Minibinder design against a DinB-like protein

The target is a DinB-like domain-containing protein from unclassified Chloroflexota, possibly one domain of a longer chain. Its binding site is largely helical and rich in aromatic residues and histidines, bordered by loops and short strands.

Target sequence: MPHPSETQDQILTRYAAGPDRVTSAINGLDDTQLDLTLSADSWSIRQLIHHIADGDYLWKEFLLRAAGEPEREFSLEWYWCLPQDEWVKRWSYAEREVSHSLALLIANRQHTLALLRQVPWLWERCLLIPTRQGGQERVTVGEVVEMQARHVEGHVEDIQKIRQAHRI

Starting binder, 65 residues: SSAKRLILALLYYYQSSPSPKSFLKKLRAFLAYNYGSGDIDEDSREFVEELIEEYESFLDSDDEE

Structure prediction before any mutation:
């Protein structure tokens, strides 16, 4: 028997809180402070913000495709085939100001919440994610939304650790 | 199923791991845990092992350059 799991409402509450948690996590920082890191081999606050926003945006395609035609293959192989460090370089995360990525995150989350409220059957719709061993696995919109909520929560913690290490 | 659990874990590990070393650490931990428990099928184990080799190769290339 499956273990008890988080409800849809609990997941949506976590998901909805993400953008405010990001903006709160950077509250009071000036632009140069966004370039602080925990170590030379780790990402800065600036890079984390862009990564959060772009990841959230990329996974929106999953929701829209499931809404349009479920049970089709979904792949981000063009993205998954490179390490995250490569995308950080190619998308210039160290150089860009954060305001537009923050706006994207806020808008994308609000749009998703409205979509799920007005299209309640979407939560259970699946797409098929290919595996390298030739199979496919059914993944639901609800599983993607939970993963995105958890992703932002984790990187907010990363931002908070950077601030704590620098006493800011 | 074990294959679905793997895919969800891999998607999250990739998205949440800012460095190749961090991703490798999670892949190795996943394999060690599931290898000992017998909860991973052969295809899934091969998938994780191939990813580990790919990322090890990537890190070795970066060191050479």
């Amino acid at each position: 028997m499956p273990h008890p799991s988080e409800t849809q409402d609990q997941i949506l509450t976590r998901y909805a809180a993400g953008p405010d948690r990001v903006t709160s996590a950077i509250n009071g920082l000036d632009d140069t402070q966004l370039d602080l890191t925990l170590s030379a081999d780790s990402w800065s606050i600036r890079q984390l913000i862009h990564h959060i926003a772009d990841g959230d945006y990329l996974w929106k395609e999953f929701l829209l495709r499931a809404a349009g035609e479920p049970e089709r293959e979904f792949s981000l192989e063009w993205y998954w085939c490179l390490p995250q460090d490569e995308w950080v370089k190619r998308w210039s995360y160290a150089e860009r100001e954060v305001s537009h990525s923050l706006a994207l995150l806020i808008a994308n989350r609000q749009h998703t919440l409205a979509l799920l409220r007005q299209v309640p059957w979407l939560w259970e719709r699946c797409l098929l994610i290919p595996t390298r061993q030739g199979g496919q696995e059914r993944v639901t919109v609800g599983e993607v939304v939970e993963m995105q909520a958890r992703h932002v929560e984790g990187h907010v913690e990363d931002i908070q650790k950077i601030r704590q290490a620098h006493r800011i | 199923s074990s294959a679905k659990r793997l895919i969800l874990a891999l998607l999250y590990y990739y998205q949440s791991s800012p460095s190749p070393k961090s991703f490798l650490k999670k892949l190795r931990a996943f394999l060690a845990y599931n290898y000992g428990s017998g909860d991973i099928d052969e295809d899934s184990r091969e998938f994780v092992e191939e990813l580990i080799e790919e990322y090890e190769s990537f890190l070795d290339s970066d060191d050479e350059e």

All structures and outcomes here are computed by a model, with no experimental check. Swaps always refer to the binder.

Trial 1, A3H/P18K/Y55L, ranks far lower than the starting design. The model cannot place the variant reliably. Originally, Ala3 touches target Glu137, loop residue Pro18 rests on target Trp43, and Tyr55 meets target Pro83. Lysine may suit the tryptophan less than proline's compact ring does.

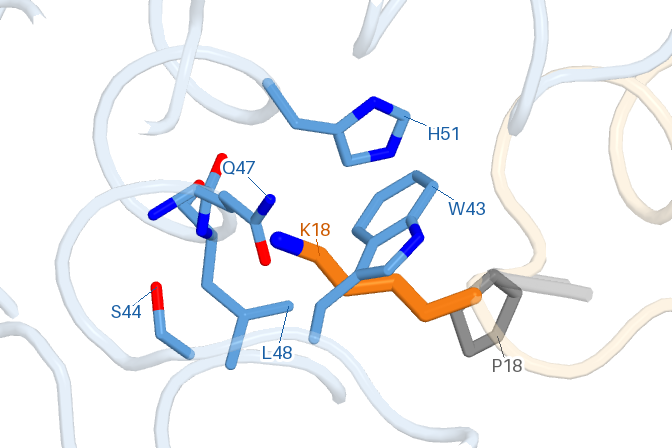
P18K, laid onto the earlier pose near target Trp43 and Gln47, with the old side chain gray, the new one orange and target residues blue. Here and below, any dashes link polar atoms that lie close in one sampled model; the text counts only contacts that most of the models share.

Trial 2 makes Y12H/S19N/E46L, a large predicted loss. Its binding geometry is uncertain. Binder Ser19 and Glu46 only graze the target, whereas Tyr12, on the first helix, lies against target Met147, Arg150 and His151. A smaller, more polar histidine may cover that patch poorly.

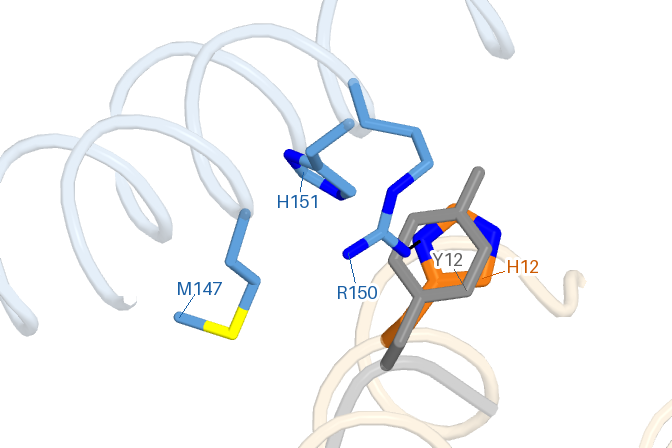
Y12H beside target Met147, Arg150 and His151.

With K4Q/S16Y/F47I, trial 3 is much less likely to bind, by the model. No dependable pose emerges. Glutamine lacks the charge for Lys4's salt bridge to target Glu143, isoleucine removes the ring lying on target Thr131 and Arg132, and tyrosine adds bulk at binder position 16. Any could contribute.

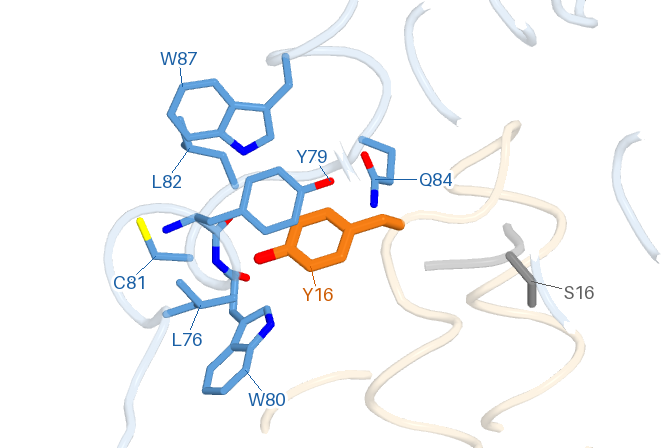
S16Y, laid onto the earlier pose, with target Tyr79, Trp80 and Gln84.

Trial 4, K4M/Y14F/E46D, is predicted to be very harmful. Its placement is unresolved, but methionine cannot keep the Lys4 salt bridge either. Phenylalanine also lacks the hydroxyl with which binder Tyr14 hydrogen-bonds to the backbone of target Tyr79 and Leu82.

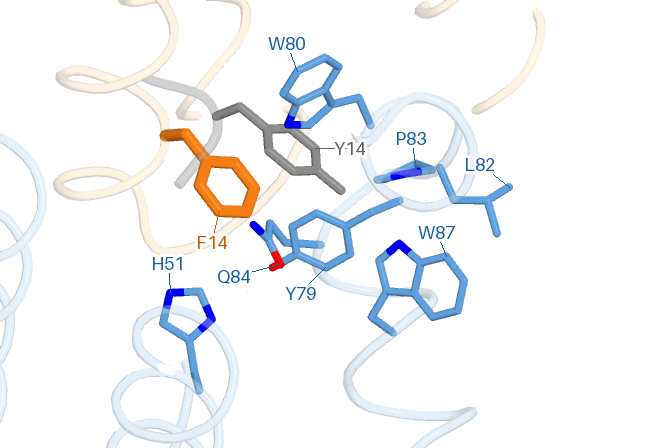
Y14F, laid onto the earlier pose among target Tyr79, Trp80 and Leu82.

Predicted affinity is far lower for Y12E/Q15N/E46R in trial 5. The model settles on no convincing arrangement. Glutamate removes the Tyr12 ring, and asparagine may be too short to reproduce binder Gln15's hydrogen bonds to target Gln148 and His151.

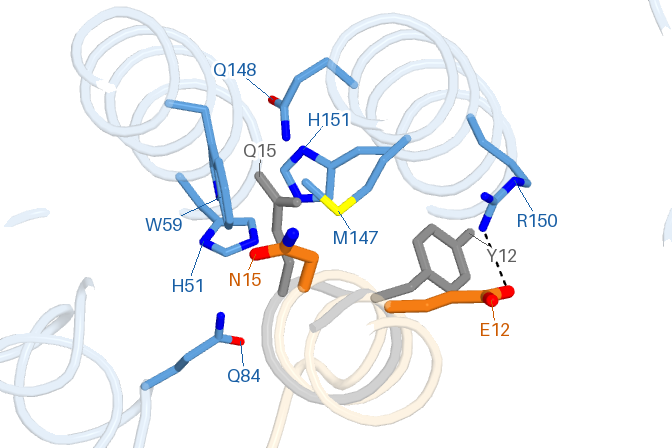
Q15N and Y12E near target Met147, Gln148 and His151.

Trial 6 tries Y14S/P18M/F58M and ranks far lower. With no trustworthy pose, only the old contacts offer clues. Each swap removes a ring from the interface: Tyr14 from target Tyr79 and Trp80, Pro18 from target Trp43, and Phe58 from target Pro83.

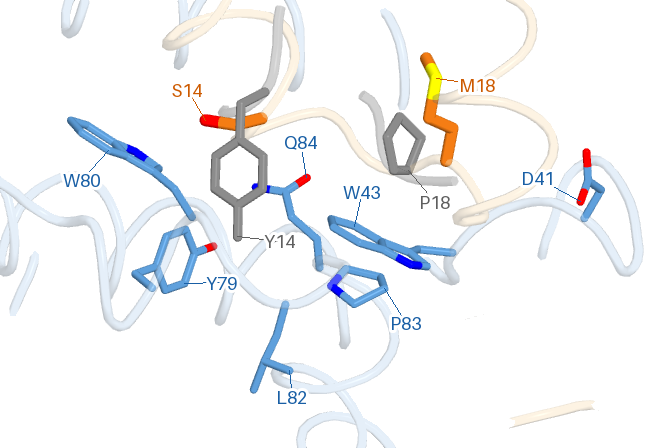
Y14S and P18M near target Trp43, Tyr79 and Trp80.

A3S/I7M/S17D gives a large predicted loss in trial 7. Ser3 gains a hydrogen bond to target Glu137, Met7 keeps isoleucine's contacts with target Ile129 and Glu137, and Asp17 makes no lasting contact. Elsewhere, binder Phe58 reaches target Leu82, but binder Leu11, Phe47 and Leu51 leave target Met147, Thr131 and Arg132, respectively. The lost packing may outweigh the gains.

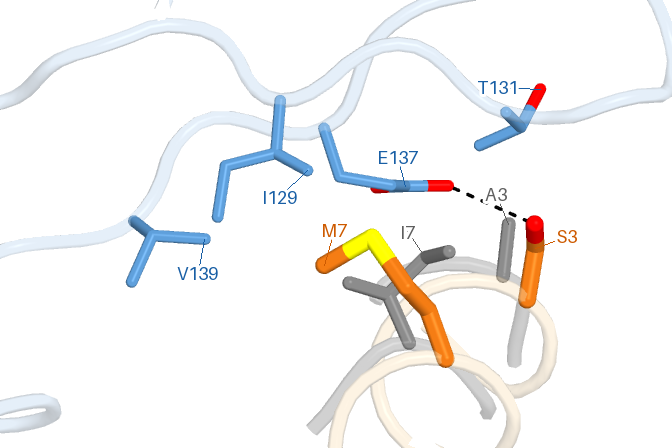
I7M and A3S beside target Ile129 and Glu137.

Trial 8, Y14T/Q15N/S17Y, is far less likely to bind, by the model. Its position on the target is undetermined. Shortening binder Tyr14 and Gln15 together plausibly disrupts their hydrogen bonds, while the effect of a bulky ring at loop position 17 is unknown.

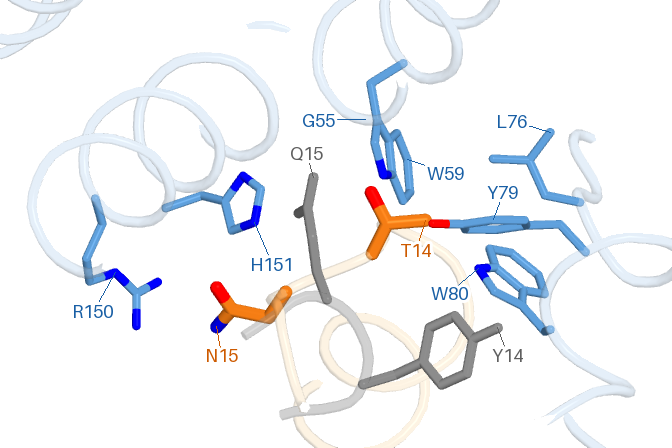
Q15N and Y14T, laid onto the earlier pose near target Trp59, Tyr79 and His151.

Trial 9, I7L/D39E/F47Y, ranks higher and becomes the best design so far. Leu7 keeps the contacts with target Ile129 and Glu137, and Glu39 stays off the interface. On the third helix, Tyr47 lies against target Arg132 and Gln133, where phenylalanine met Thr131 and Arg132. Binder Ala3 and Asp43 lose their contacts. Leucine favors helices and tyrosine suits a polar edge, but the contacts do not clearly explain the gain.

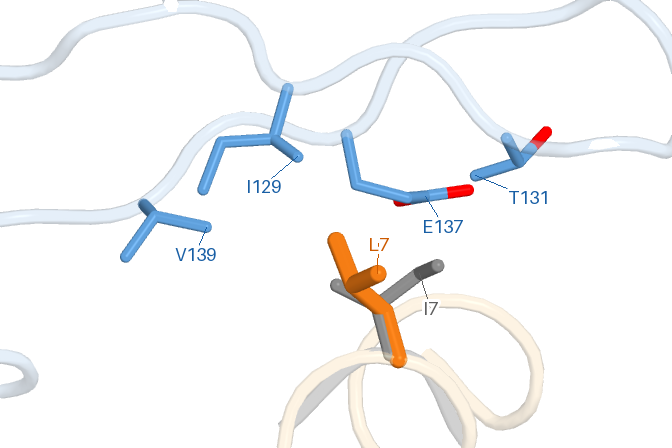
I7L beside target Ile129, Thr131, Glu137 and Val139.

In trial 10, Y14W/P18Y/R28K is predicted to be very harmful relative to that new best. The model offers no reliable complex. Tryptophan is bulkier than binder Tyr14 and lacks its hydroxyl. Tyr18 enlarges the residue facing target Trp43, while binder position 28 had no stable contact.

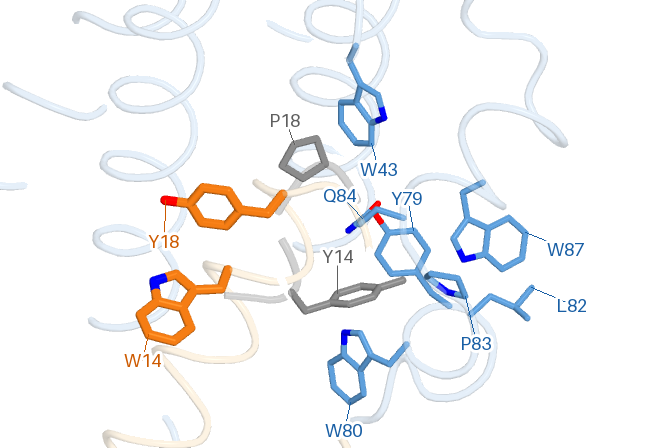
Y14W and P18Y, laid onto the earlier pose near target Trp43, Tyr79 and Trp80.

Trial 11 combines P18Y/S19N/R28K for a predicted gain, and all three are carried forward. Tyr18 gives up proline's backbone hydrogen bond to target Trp43 but spreads across target Asp41, Ser42, Trp43 and Asp85, bonding backbone to backbone with Asp85. Asn19 also touches Asp85, and Lys28 stays clear. Binder Tyr14 and Gln15 gain hydrogen bonds to target Trp87 and His155, respectively, although some contacts go, including binder Glu54's salt bridge to target Arg132. Broader loop coverage may explain the gain. Since P18Y/R28K also appears in trial 10, Y14W is the likely problem there, though S19N differs too.

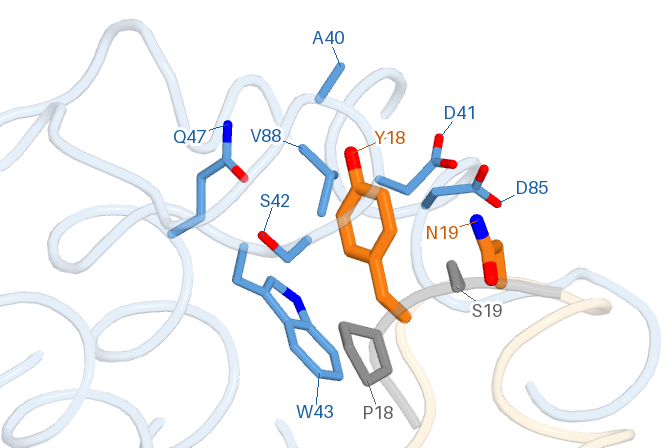
P18Y and S19N near target Asp41, Ser42, Trp43 and Asp85.

Trial 12, S16V/Y33R/L51Y, has lower predicted affinity than the best design so far. Val16 now presses on target His155 and Tyr51 on target Arg132, both previously glancing contacts, while Arg33 stays clear. This added packing does not explain the decline.

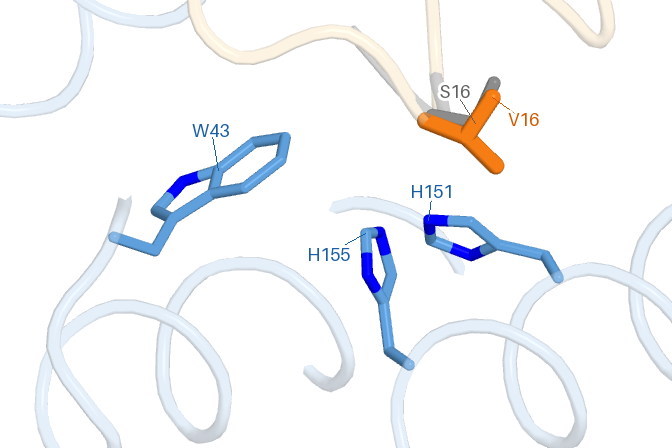
S16V near target Trp43, His151 and His155.

L6M/Y14Q/L51I ranks far lower in trial 13. Met6 makes no stable contact, and Ile51 meets target Arg132. Gln14 touches and hydrogen-bonds to target Trp80 but loses tyrosine's links to target Tyr79, Leu82, Gln84 and Trp87. Binder Gln15's bonds also rearrange, and Asn19 leaves target Asp85. A flexible amide seems a poor substitute for the ring and hydroxyl.

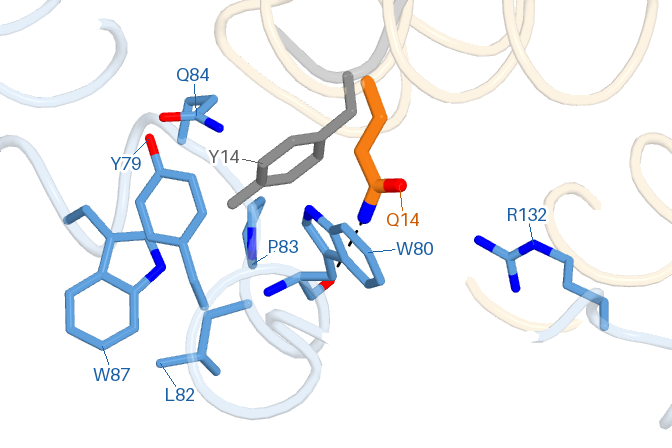
Y14Q among target Tyr79, Trp80, Leu82, Gln84 and Trp87.

Trial 14 introduces Q15F/K21E/L51I, a large predicted loss. Phe15 lies against target Trp59 and keeps backbone hydrogen bonds to target His51 and His151, but loses glutamine's bonds to target Trp59, Gln148 and His155. Glu21 stays clear, Ile51 touches target Arg132, and binder Tyr14 and Tyr18 shed contacts. Position 15 appears to need polar bonding that a ring cannot supply.

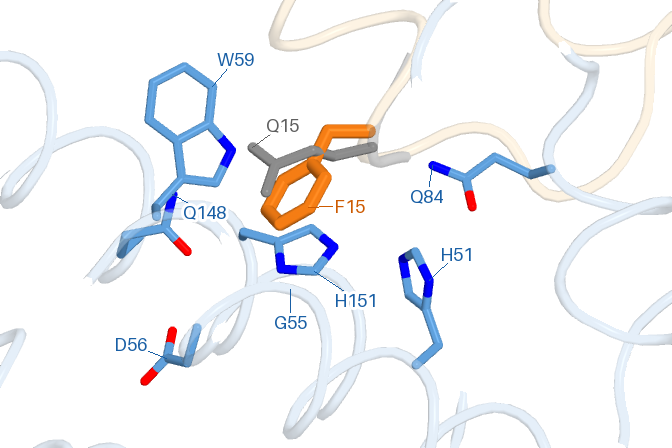
Q15F among target His51, Trp59, Gln148 and His151.

The model rates trial 15, Q15R/S17P/K21S, much less likely to bind. It finds no credible pose. Arginine is longer than binder Gln15 and charged, so it may not fit the same hydrogen-bond network. Proline could also distort the loop leading to binder Tyr18. Lys21 had no lasting contact to lose.

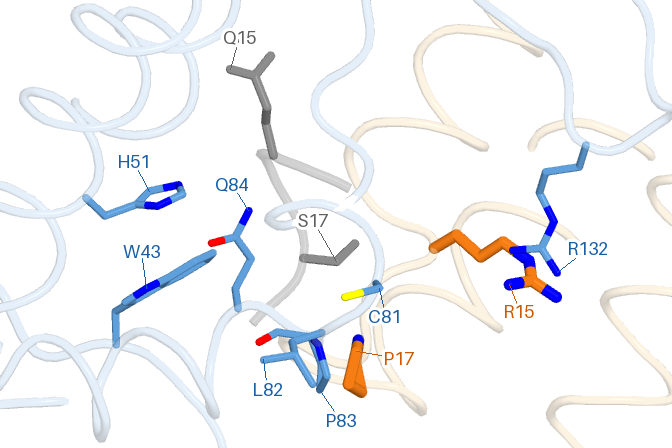
Q15R and S17P, laid onto the earlier pose near target Trp43, His51 and Gln84.

For trial 16, L7A/Y12F/Y33F, predicted affinity is far lower. Ala7 still touches target Glu137 but no longer reaches target Ile129. Phe12 keeps tyrosine's packing partners, and Phe33 meets target Met1. Bonds shift around binder Tyr14, Gln15 and Tyr18, with both gains and losses. The missing hydrophobic bulk at position 7 is a plausible cause, though it is not tested alone.

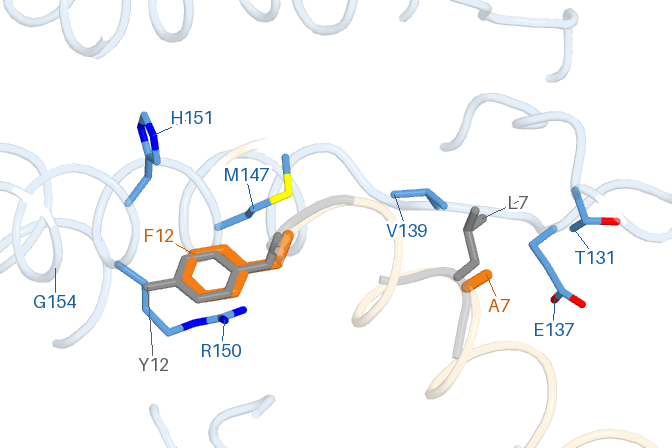
Y12F and L7A near target Glu137, Val139, Met147, Arg150 and His151.

The overall best design comes from trial 11 and carries I7L/P18Y/S19N/R28K/D39E/F47Y. It ranks far higher than the start, and the model is confident in its interface.

Final sequence: SSAKRLLLALLYYYQSSYNPKSFLKKLKAFLAYNYGSGEIDEDSREYVEELIEEYESFLDSDDEE

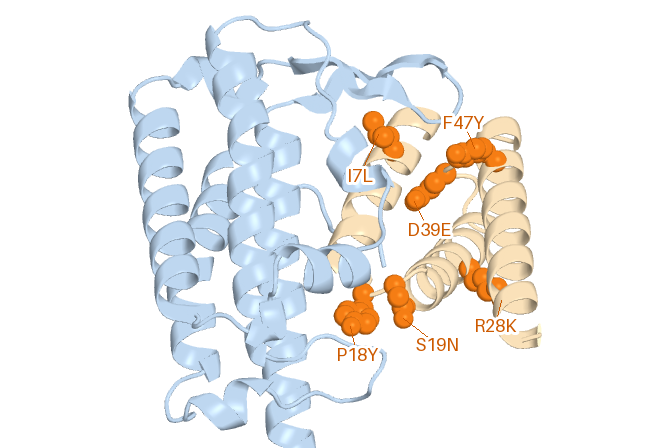
The whole final complex, with the target pale blue, the binder pale orange and side chains changed from the start as orange spheres.

Every trial changes several residues, so preferences at single positions are inferences. The predictions favor a first helix anchored by Tyr14, with its ring on target Tyr79 and Trp80 and its hydroxyl available for hydrogen bonds, and by Gln15, whose amide reaches target Trp59 and Gln148. Every variant replacing either ranks far lower. Along that helix, they favor a positive Lys4 opposite target Glu143, leucines at 7, 8 and 11 against target Ile129, Val139 and the Trp59/Trp80 pair, and Tyr12 over target Met147, Arg150 and His151.

Beyond that helix, the predictions favor Tyr18 and Asn19 against the target's Trp43 and Asp85 region, Pro20 on target Pro83, and Tyr47 beside target Arg132 and Gln133. They argue against replacing binder Tyr14 or Gln15, removing the charge at 4, shrinking the side chain at 7, or assuming that extra contact at the edges will raise predicted affinity.